Student: The target is a bacterial DUF4143 domain-containing protein: MISKANRYDIKGRKYVGANLKYYFSDIGLRNARLNFRQQEPTHIMENIVYNELLVRGYNVDVGIVDVFAKNGEGKRVHKQLEVDFVVNQGSQRYYIQVAYDMISEEKQTQELNSFRNIPDSFKKIVIVNGTKKPWRNEEGFVIMGMKYFLLNADSLEF

The starting minibinder is: QHRHRRRSSDSLSKDPSKYFKLLLYALFELFSKLIDHDDHGPSSDDDDDFDDDSSYSAAAFIMAILQAFQYFRRRRRRQ

Where do they meet?

Tutor: The binder's second and fourth helices cover a largely hydrophobic target patch around Pro41, Ile44, Ile48 and Met146, bordered by loops and polar residues. Every complex here is a model, so structures and outcomes are computed, not measured.

Student: Binder Tyr25 lies against target Gly130, Thr131, Met146 and Lys147, Tyr56 against Phe36, and Gln67 against Leu29. With Tyr25 to Phe, Tyr56 to Arg and Gln67 to Glu, is the complex more or less stable?

Tutor: About equally stable, by prediction, so the starting design stays. Phe25 and Arg56 keep the same neighbors, while Glu67 hydrogen-bonds to the target's Ile27 backbone but sits near like-charged Asp26.

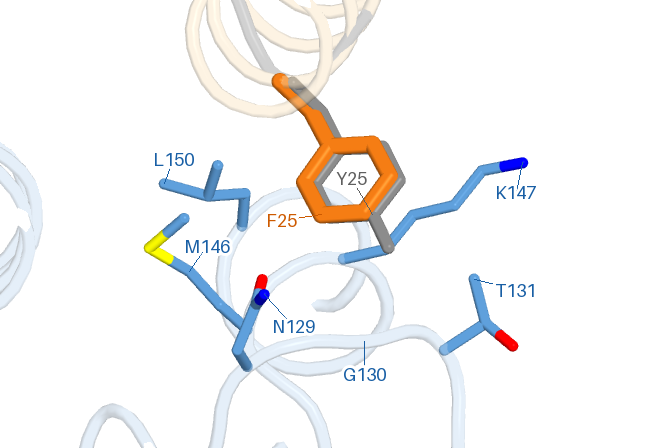
Tyr25 to Phe by target Gly130 and Met146, with the old side chain gray, the new orange and target residues blue. Here and below, any dashes link polar atoms that lie close in one sampled model; some don't hold up in repeat predictions, and the text doesn't count them.

Student: Binder Phe28 nestles among target Pro41, Ile44, Met45, Ile48, Tyr100 and Met146. Does Phe28 to Ser strengthen binding?

Tutor: No, predicted binding weakens greatly, and no reliable pose emerges. Small, polar serine probably leaves that greasy pocket empty. Phe28 stays.

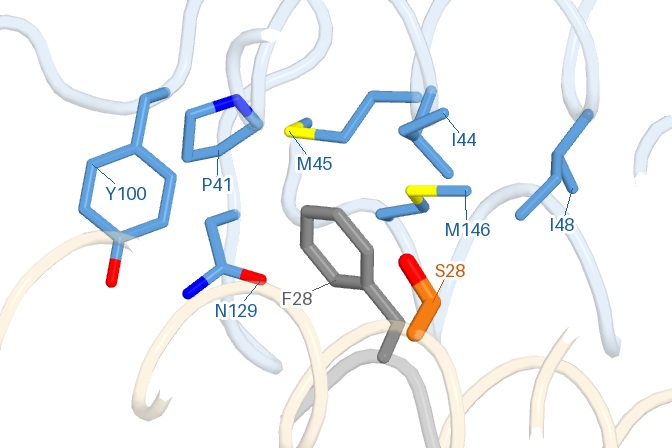
Phe28 to Ser amid target Ile44, Met45 and Met146.

Student: Binder Glu29 grazes target Asn129 and Gly130, Gln67 touches Leu29, and Gln70 hydrogen-bonds to Asn51. With Glu29 to Gln, Gln67 to Glu and Gln70 to Met, is binding tighter or looser?

Tutor: Tighter in the model, making this the best design so far. Gln29 hydrogen-bonds to target Asn129, Glu67 makes only light contact, and Met70 spreads over Phe24, Asn47, Ile48 and Asn51. Added hydrophobic packing may help, though the mutations share the credit.

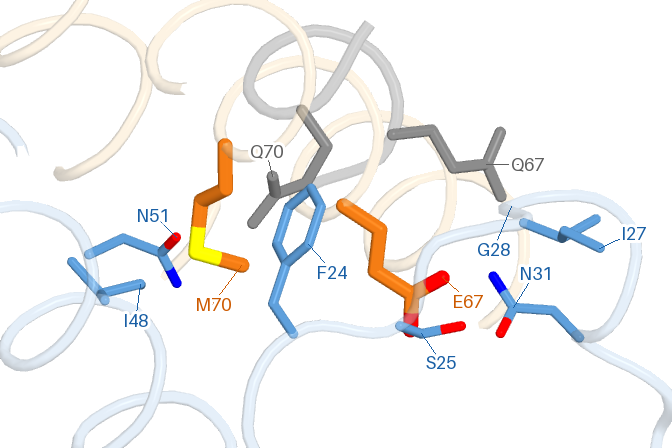
Gln70 to Met and Gln67 to Glu near target Phe24 and Ile48, with the old binder laid onto the new pose.

Student: Binder Tyr25 now hydrogen-bonds to target Gly130's backbone, Phe28 fills its pocket, and Ile35 brushes Phe36 and Pro41. What's the outcome of Tyr25 to His, Phe28 to Ile and Ile35 to Gln?

Tutor: A predicted reduction, with the pose uncertain, so none is kept. Shrinking both large rings plausibly costs packing.

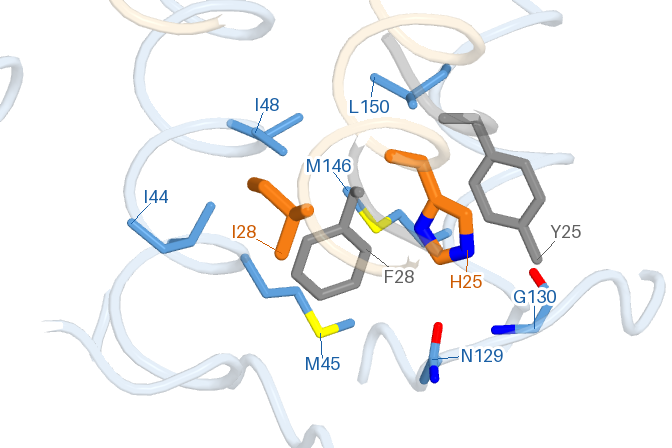
Phe28 to Ile and Tyr25 to His near target Ile44 and Met146, overlaid on the earlier pose.

Student: Binder Ser32 touches target Tyr100, Ala64 has no steady partner, and Leu66 skims Ile44 and Ile48. How does Ser32 to Phe, Ala64 to Lys and Leu66 to Phe rank against the best design so far?

Tutor: Far below it in predicted binding, so it is dropped. There is no dependable pose to inspect, but the larger side chains may crowd the interface.

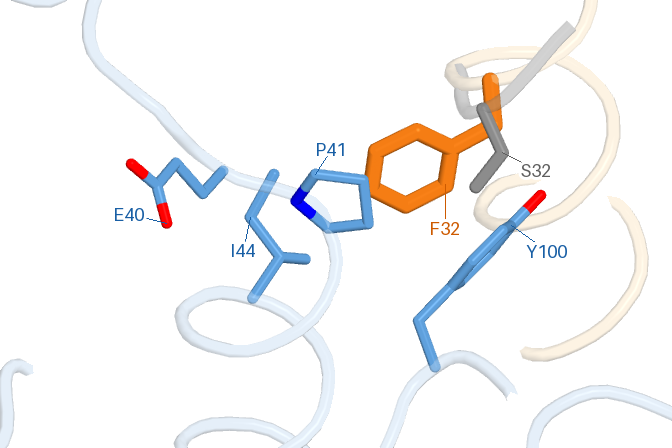
Ser32 to Phe near target Pro41 and Tyr100.

Student: Binder Phe31 rests on target Pro41 and Ile44. Would Phe31 to Tyr, with the lightly engaged Leu66 to Ile, raise or lower binding?

Tutor: Raise it, the prediction says, and both carry forward. Tyr31 keeps that packing and hydrogen-bonds to target Gln39's backbone, while Ile66 settles on Ile48. The new bond or the snugger fit could be responsible.

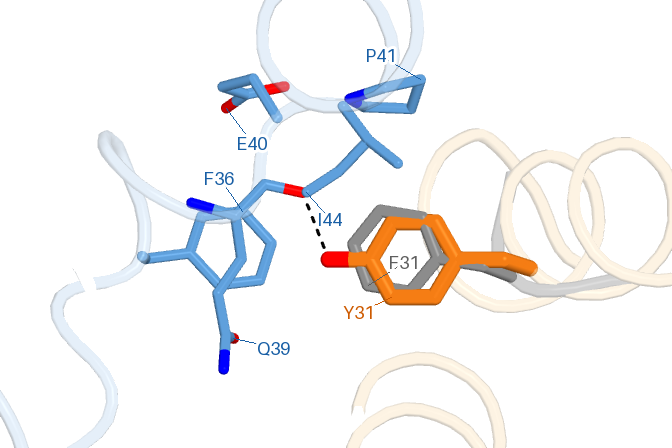
Phe31 to Tyr beside target Gln39, Pro41 and Ile44.

Student: Binder Ala60 has no steady contact, Tyr71 touches target Met1, and Arg77 touches Val55. Do Ala60 to Asn, Tyr71 to Ala and Arg77 to Ser make the complex more or less stable?

Tutor: More stable, as modeled, and all are kept. Asn60 reaches target Phe36, Ala71 grazes Ser25, and Ser77 still meets Val55. These contacts don't clearly explain the gain.

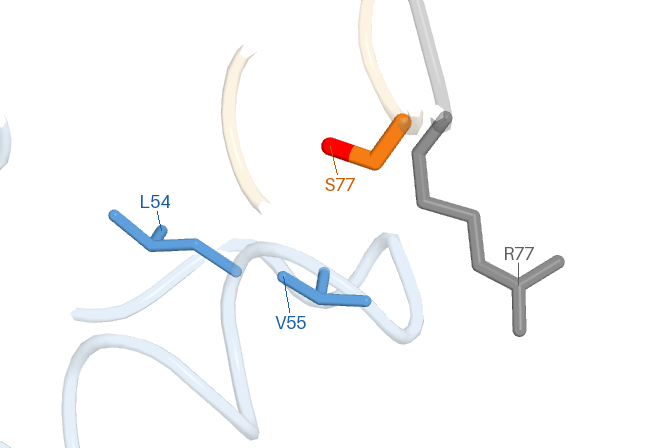
Arg77 to Ser by target Leu54 and Val55.

Student: Binder Arg73 forms a salt bridge with target Glu52 and leans on Val55. Does Arg73 to Leu bring stronger binding?

Tutor: Yes, stronger binding is predicted, and this becomes the best design so far. Leu73 only skims target Asn51 and Val55, but binder Arg74 gains a hydrogen bond to Ser3 and packing on Val55. Perhaps the old bridge adds little, since binder Lys21 also pairs with Glu52.

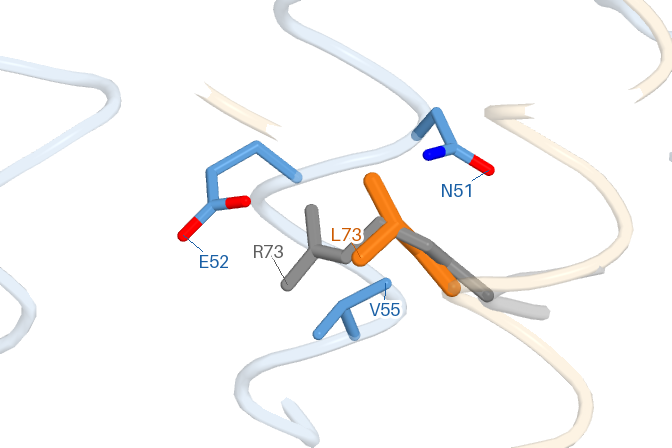
Arg73 to Leu near target Asn51, Glu52 and Val55.

Student: Besides that pairing, binder Lys21 touches target Leu150; Tyr25 lies by Met146, and Ser77 by Val55. Is binding tighter or looser with Lys21 to Arg, Tyr25 to Phe and Ser77 to Ala?

Tutor: Neither; predicted binding is similar, so nothing changes. Each replacement keeps its contacts, including the salt bridge.

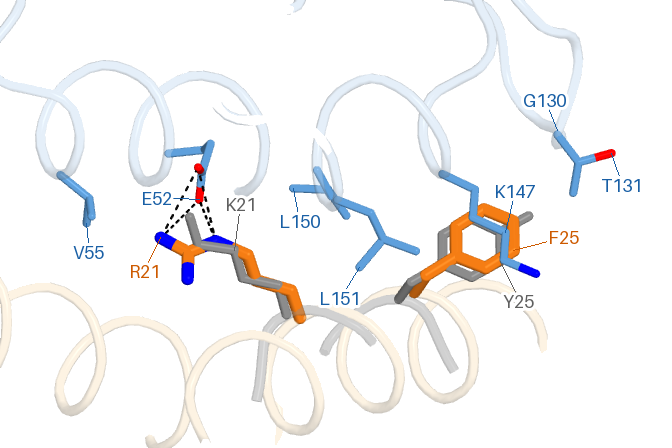
Tyr25 to Phe and Lys21 to Arg by target Lys147 and Glu52.

Student: Binder Tyr25 covers target Gly130 and Met146, and Tyr31 covers Pro41 and Ile44. What comes of Tyr25 to Asn with Tyr31 to Thr?

Tutor: A large predicted reduction, without a credible pose. Short polar side chains probably cannot replace the rings' broad surfaces, so both tyrosines stay.

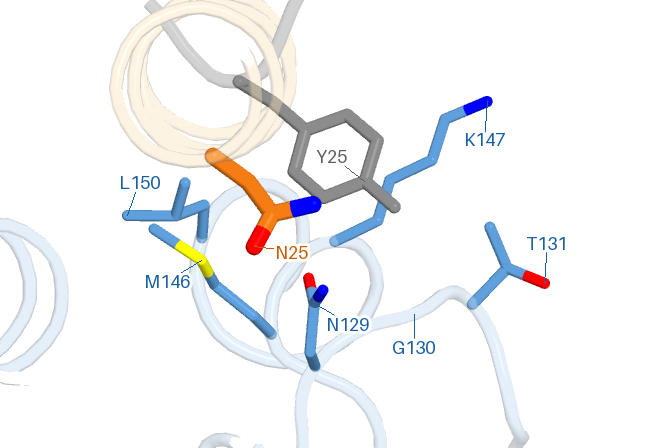
Tyr25 to Asn near target Gly130 and Met146, overlaid on the earlier pose.

Student: Binder Arg3, in a loop, has no steady target contact. Where does Arg3 to His rank?

Tutor: Level with the best design so far in the prediction, and it isn't kept. His3 finds no steady partner either.

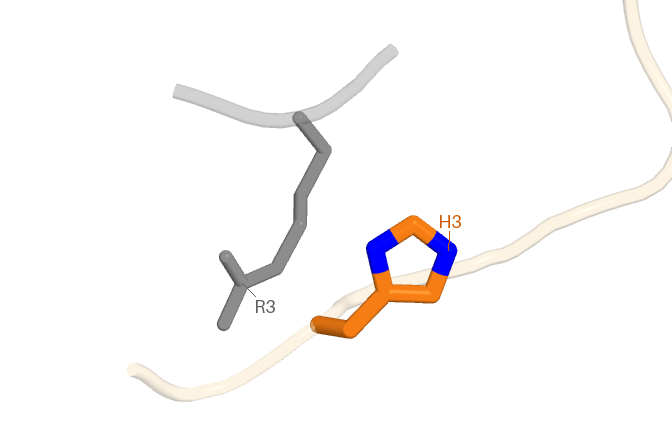
Arg3 to His, with the old binder laid onto the new pose and no target residue close enough to draw.

Student: Binder Ser17 lacks steady contacts, Tyr25 lies by target Met146, and Ser32 touches Pro41 and Tyr100. Would Ser17 to Ala, Tyr25 to Phe and Ser32 to Val raise or lower binding?

Tutor: Neither is expected, so none carries forward. Their contacts are unchanged, suggesting position 32 has room for valine.

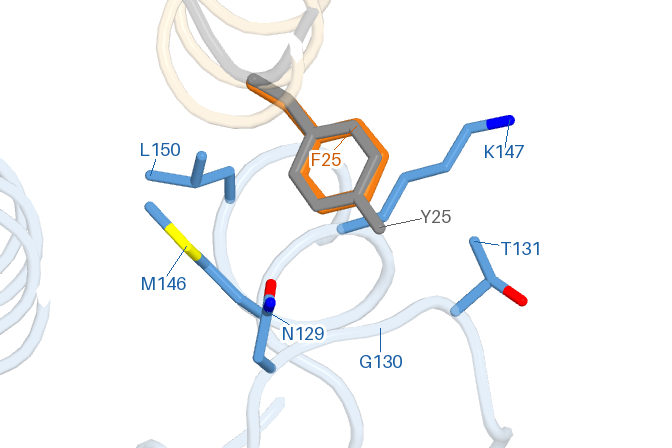
Tyr25 to Phe by target Thr131 and Lys147.

Student: Binder Phe28 occupies its pocket, Tyr56 now touches target Gln38, and Leu73 skims Asn51 and Val55. With Phe28 to Tyr, Tyr56 to Phe and Leu73 to Thr, is the complex more or less stable?

Tutor: Less stable, by prediction, so they are discarded. Phe56 still meets target Gln38, while Tyr28 hydrogen-bonds to Pro41's backbone and Thr73 to Asn51. Burying a hydroxyl in the hydrophobic pocket may cost more than its bond repays, though that mutation isn't isolated.

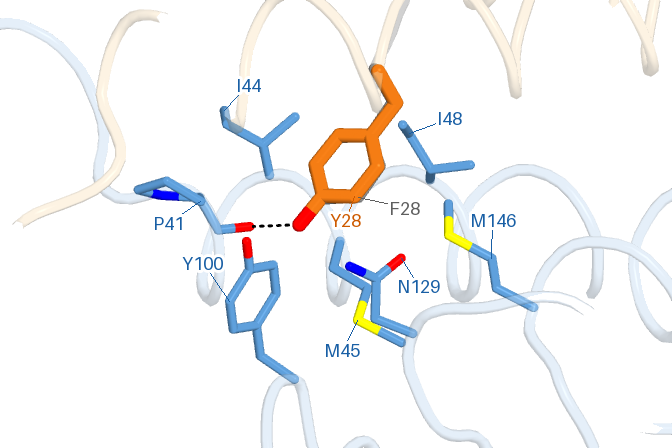
Phe28 to Tyr amid target Pro41, Ile44 and Met45.

Student: Binder Tyr25 sits on target Met146, Tyr31 on Pro41 and Ile44, and Met70 on Phe24 and Ile48. Do Tyr25 to Thr, Tyr31 to Ser and Met70 to His strengthen binding?

Tutor: No, modeled binding weakens sharply and no pose is trustworthy, so none is kept. Each swaps hydrophobic surface for polarity, the likely cost.

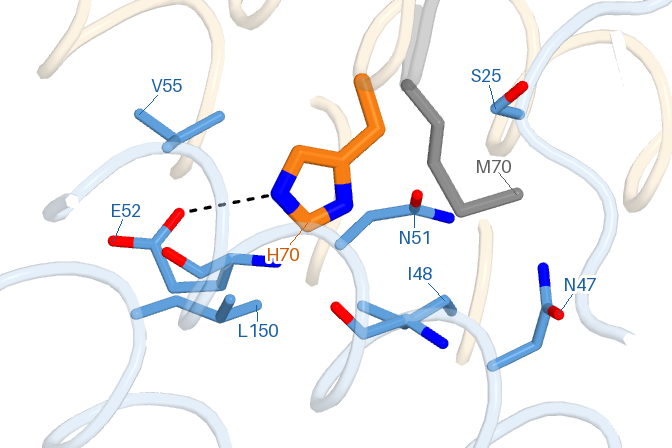
Met70 to His near target Asn47, Ile48 and Asn51.

Student: Binder Ser32 meets target Pro41 and Tyr100, and Met63 meets Ile44. Is binding tighter or looser with Ser32 to Val and Met63 to Leu?

Tutor: Neither, in the model, so the best design so far stands. Both keep their partners, and Leu63 also reaches target Gln39, apparently an even exchange.

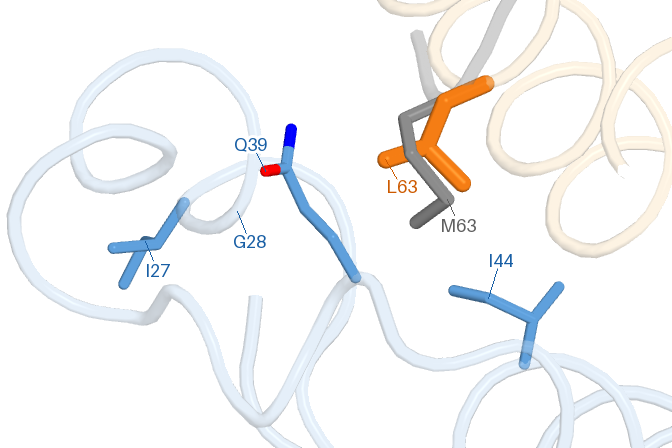
Met63 to Leu by target Gln39 and Ile44.

Student: Binder Tyr25 still spans target Gly130, Thr131, Met146 and Lys147. What's the outcome of Tyr25 to Phe alone?

Tutor: No meaningful predicted shift, and tyrosine stays. Phe25 makes the same contacts, so the ring seems to matter more than the hydroxyl.

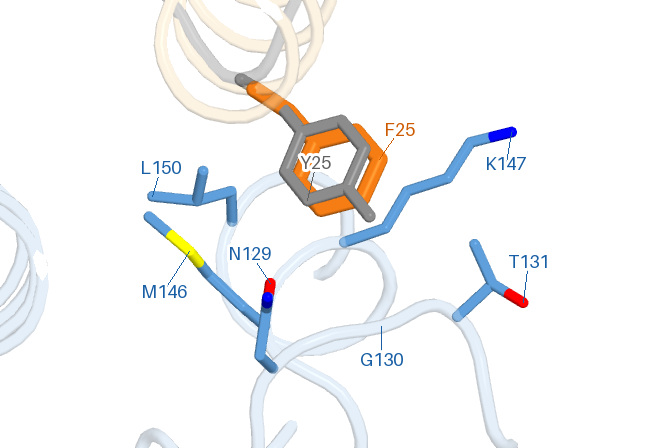
Tyr25 to Phe beside target Gly130, Met146 and Lys147.

Student: Binder Tyr25 rests there, Tyr56 touches target Gln38, and Glu67 now hydrogen-bonds to Gly28's backbone. How does Tyr25 to Asp, Tyr56 to Phe and Glu67 to Asp rank?

Tutor: Far below the best design so far in predicted binding, with no settled pose, so it is dropped. Asp25 may bury a charge where a ring fits, and shorter Asp67 may miss its bond.

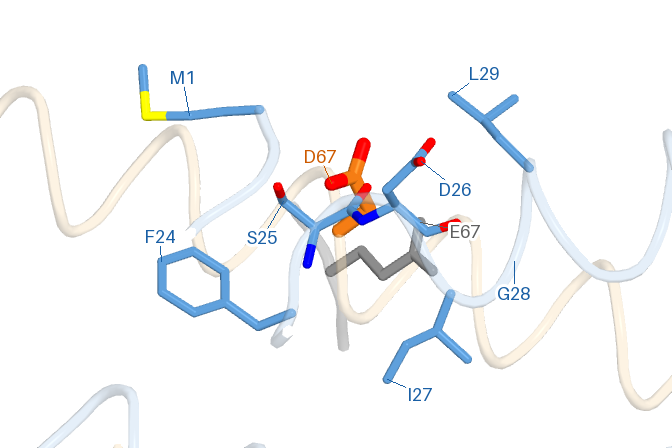
Glu67 to Asp near target Asp26 and Gly28, overlaid on the earlier pose.

Student: Binder Tyr31 bonds to target Gln39's backbone and covers Pro41 and Ile44, while Leu73 skims Val55. Would Tyr31 to Leu and Leu73 to Ala raise or lower binding?

Tutor: Lower it, the model suggests, so neither is kept. Leu31 retains only target Ile44, while Ala73 makes the same light contacts. The lost ring and hydrogen bond seem the likelier cause.

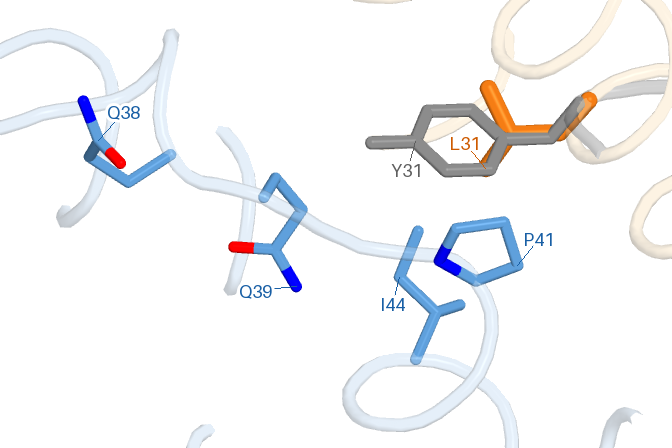
Tyr31 to Leu near target Gln39, Pro41 and Ile44.

Student: Binder Leu24 touches target Ile48. Does Leu24 to Ile make the complex more or less stable?

Tutor: About equally stable, as computed, and leucine stays. The similarly hydrophobic Ile24 still meets target Ile48.

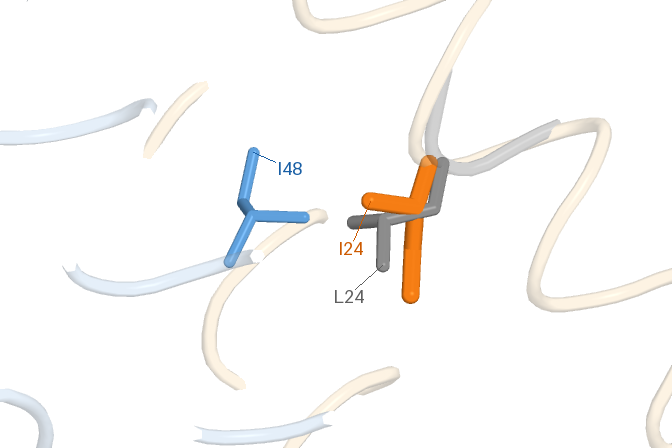
Leu24 to Ile against target Ile48.

Student: Which design is best overall?

Tutor: The one reached with Arg73 to Leu, predicted to bind far better than the start, with a confidently modeled interface: QHRHRRRSSDSLSKDPSKYFKLLLYALFQLYSKLIDHDDHGPSSDDDDDFDDDSSYSAANFIMAIIEAFMAFLRRRSRQ

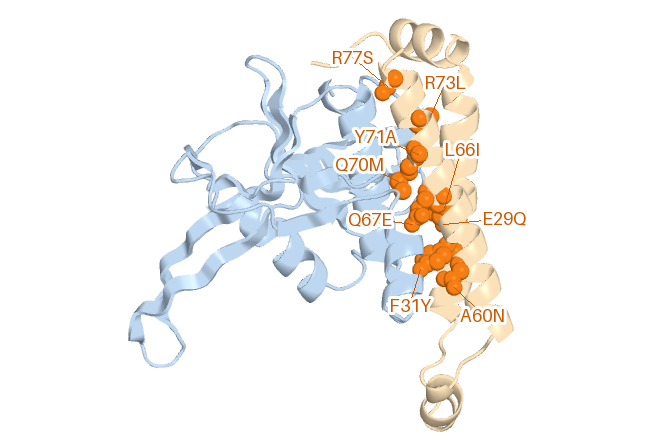
The final complex, with the target pale blue, the binder pale orange and side chains that differ from the start as orange spheres.

Student: What does this target want from a binder?

Tutor: The predictions favor an aromatic core on the binder's second helix: Phe28 in the pocket by target Ile44 and Met146, Tyr or Phe at 25, and Tyr31 reaching target Gln39's backbone. Hydrophobic binder residues at 24, 63, 66 and 70 extend the packing around target Ile44 and Ile48, and Leu beats Arg at 73. At the rim, binder Lys21, Gln29, Glu67 and Arg74 supply polar links. The predictions disfavor small polar residues at 28 and, judging from combined mutations, replacing the rings at 25 or 31, adding a hydroxyl at 28, or placing bulky rings at 32 and 66.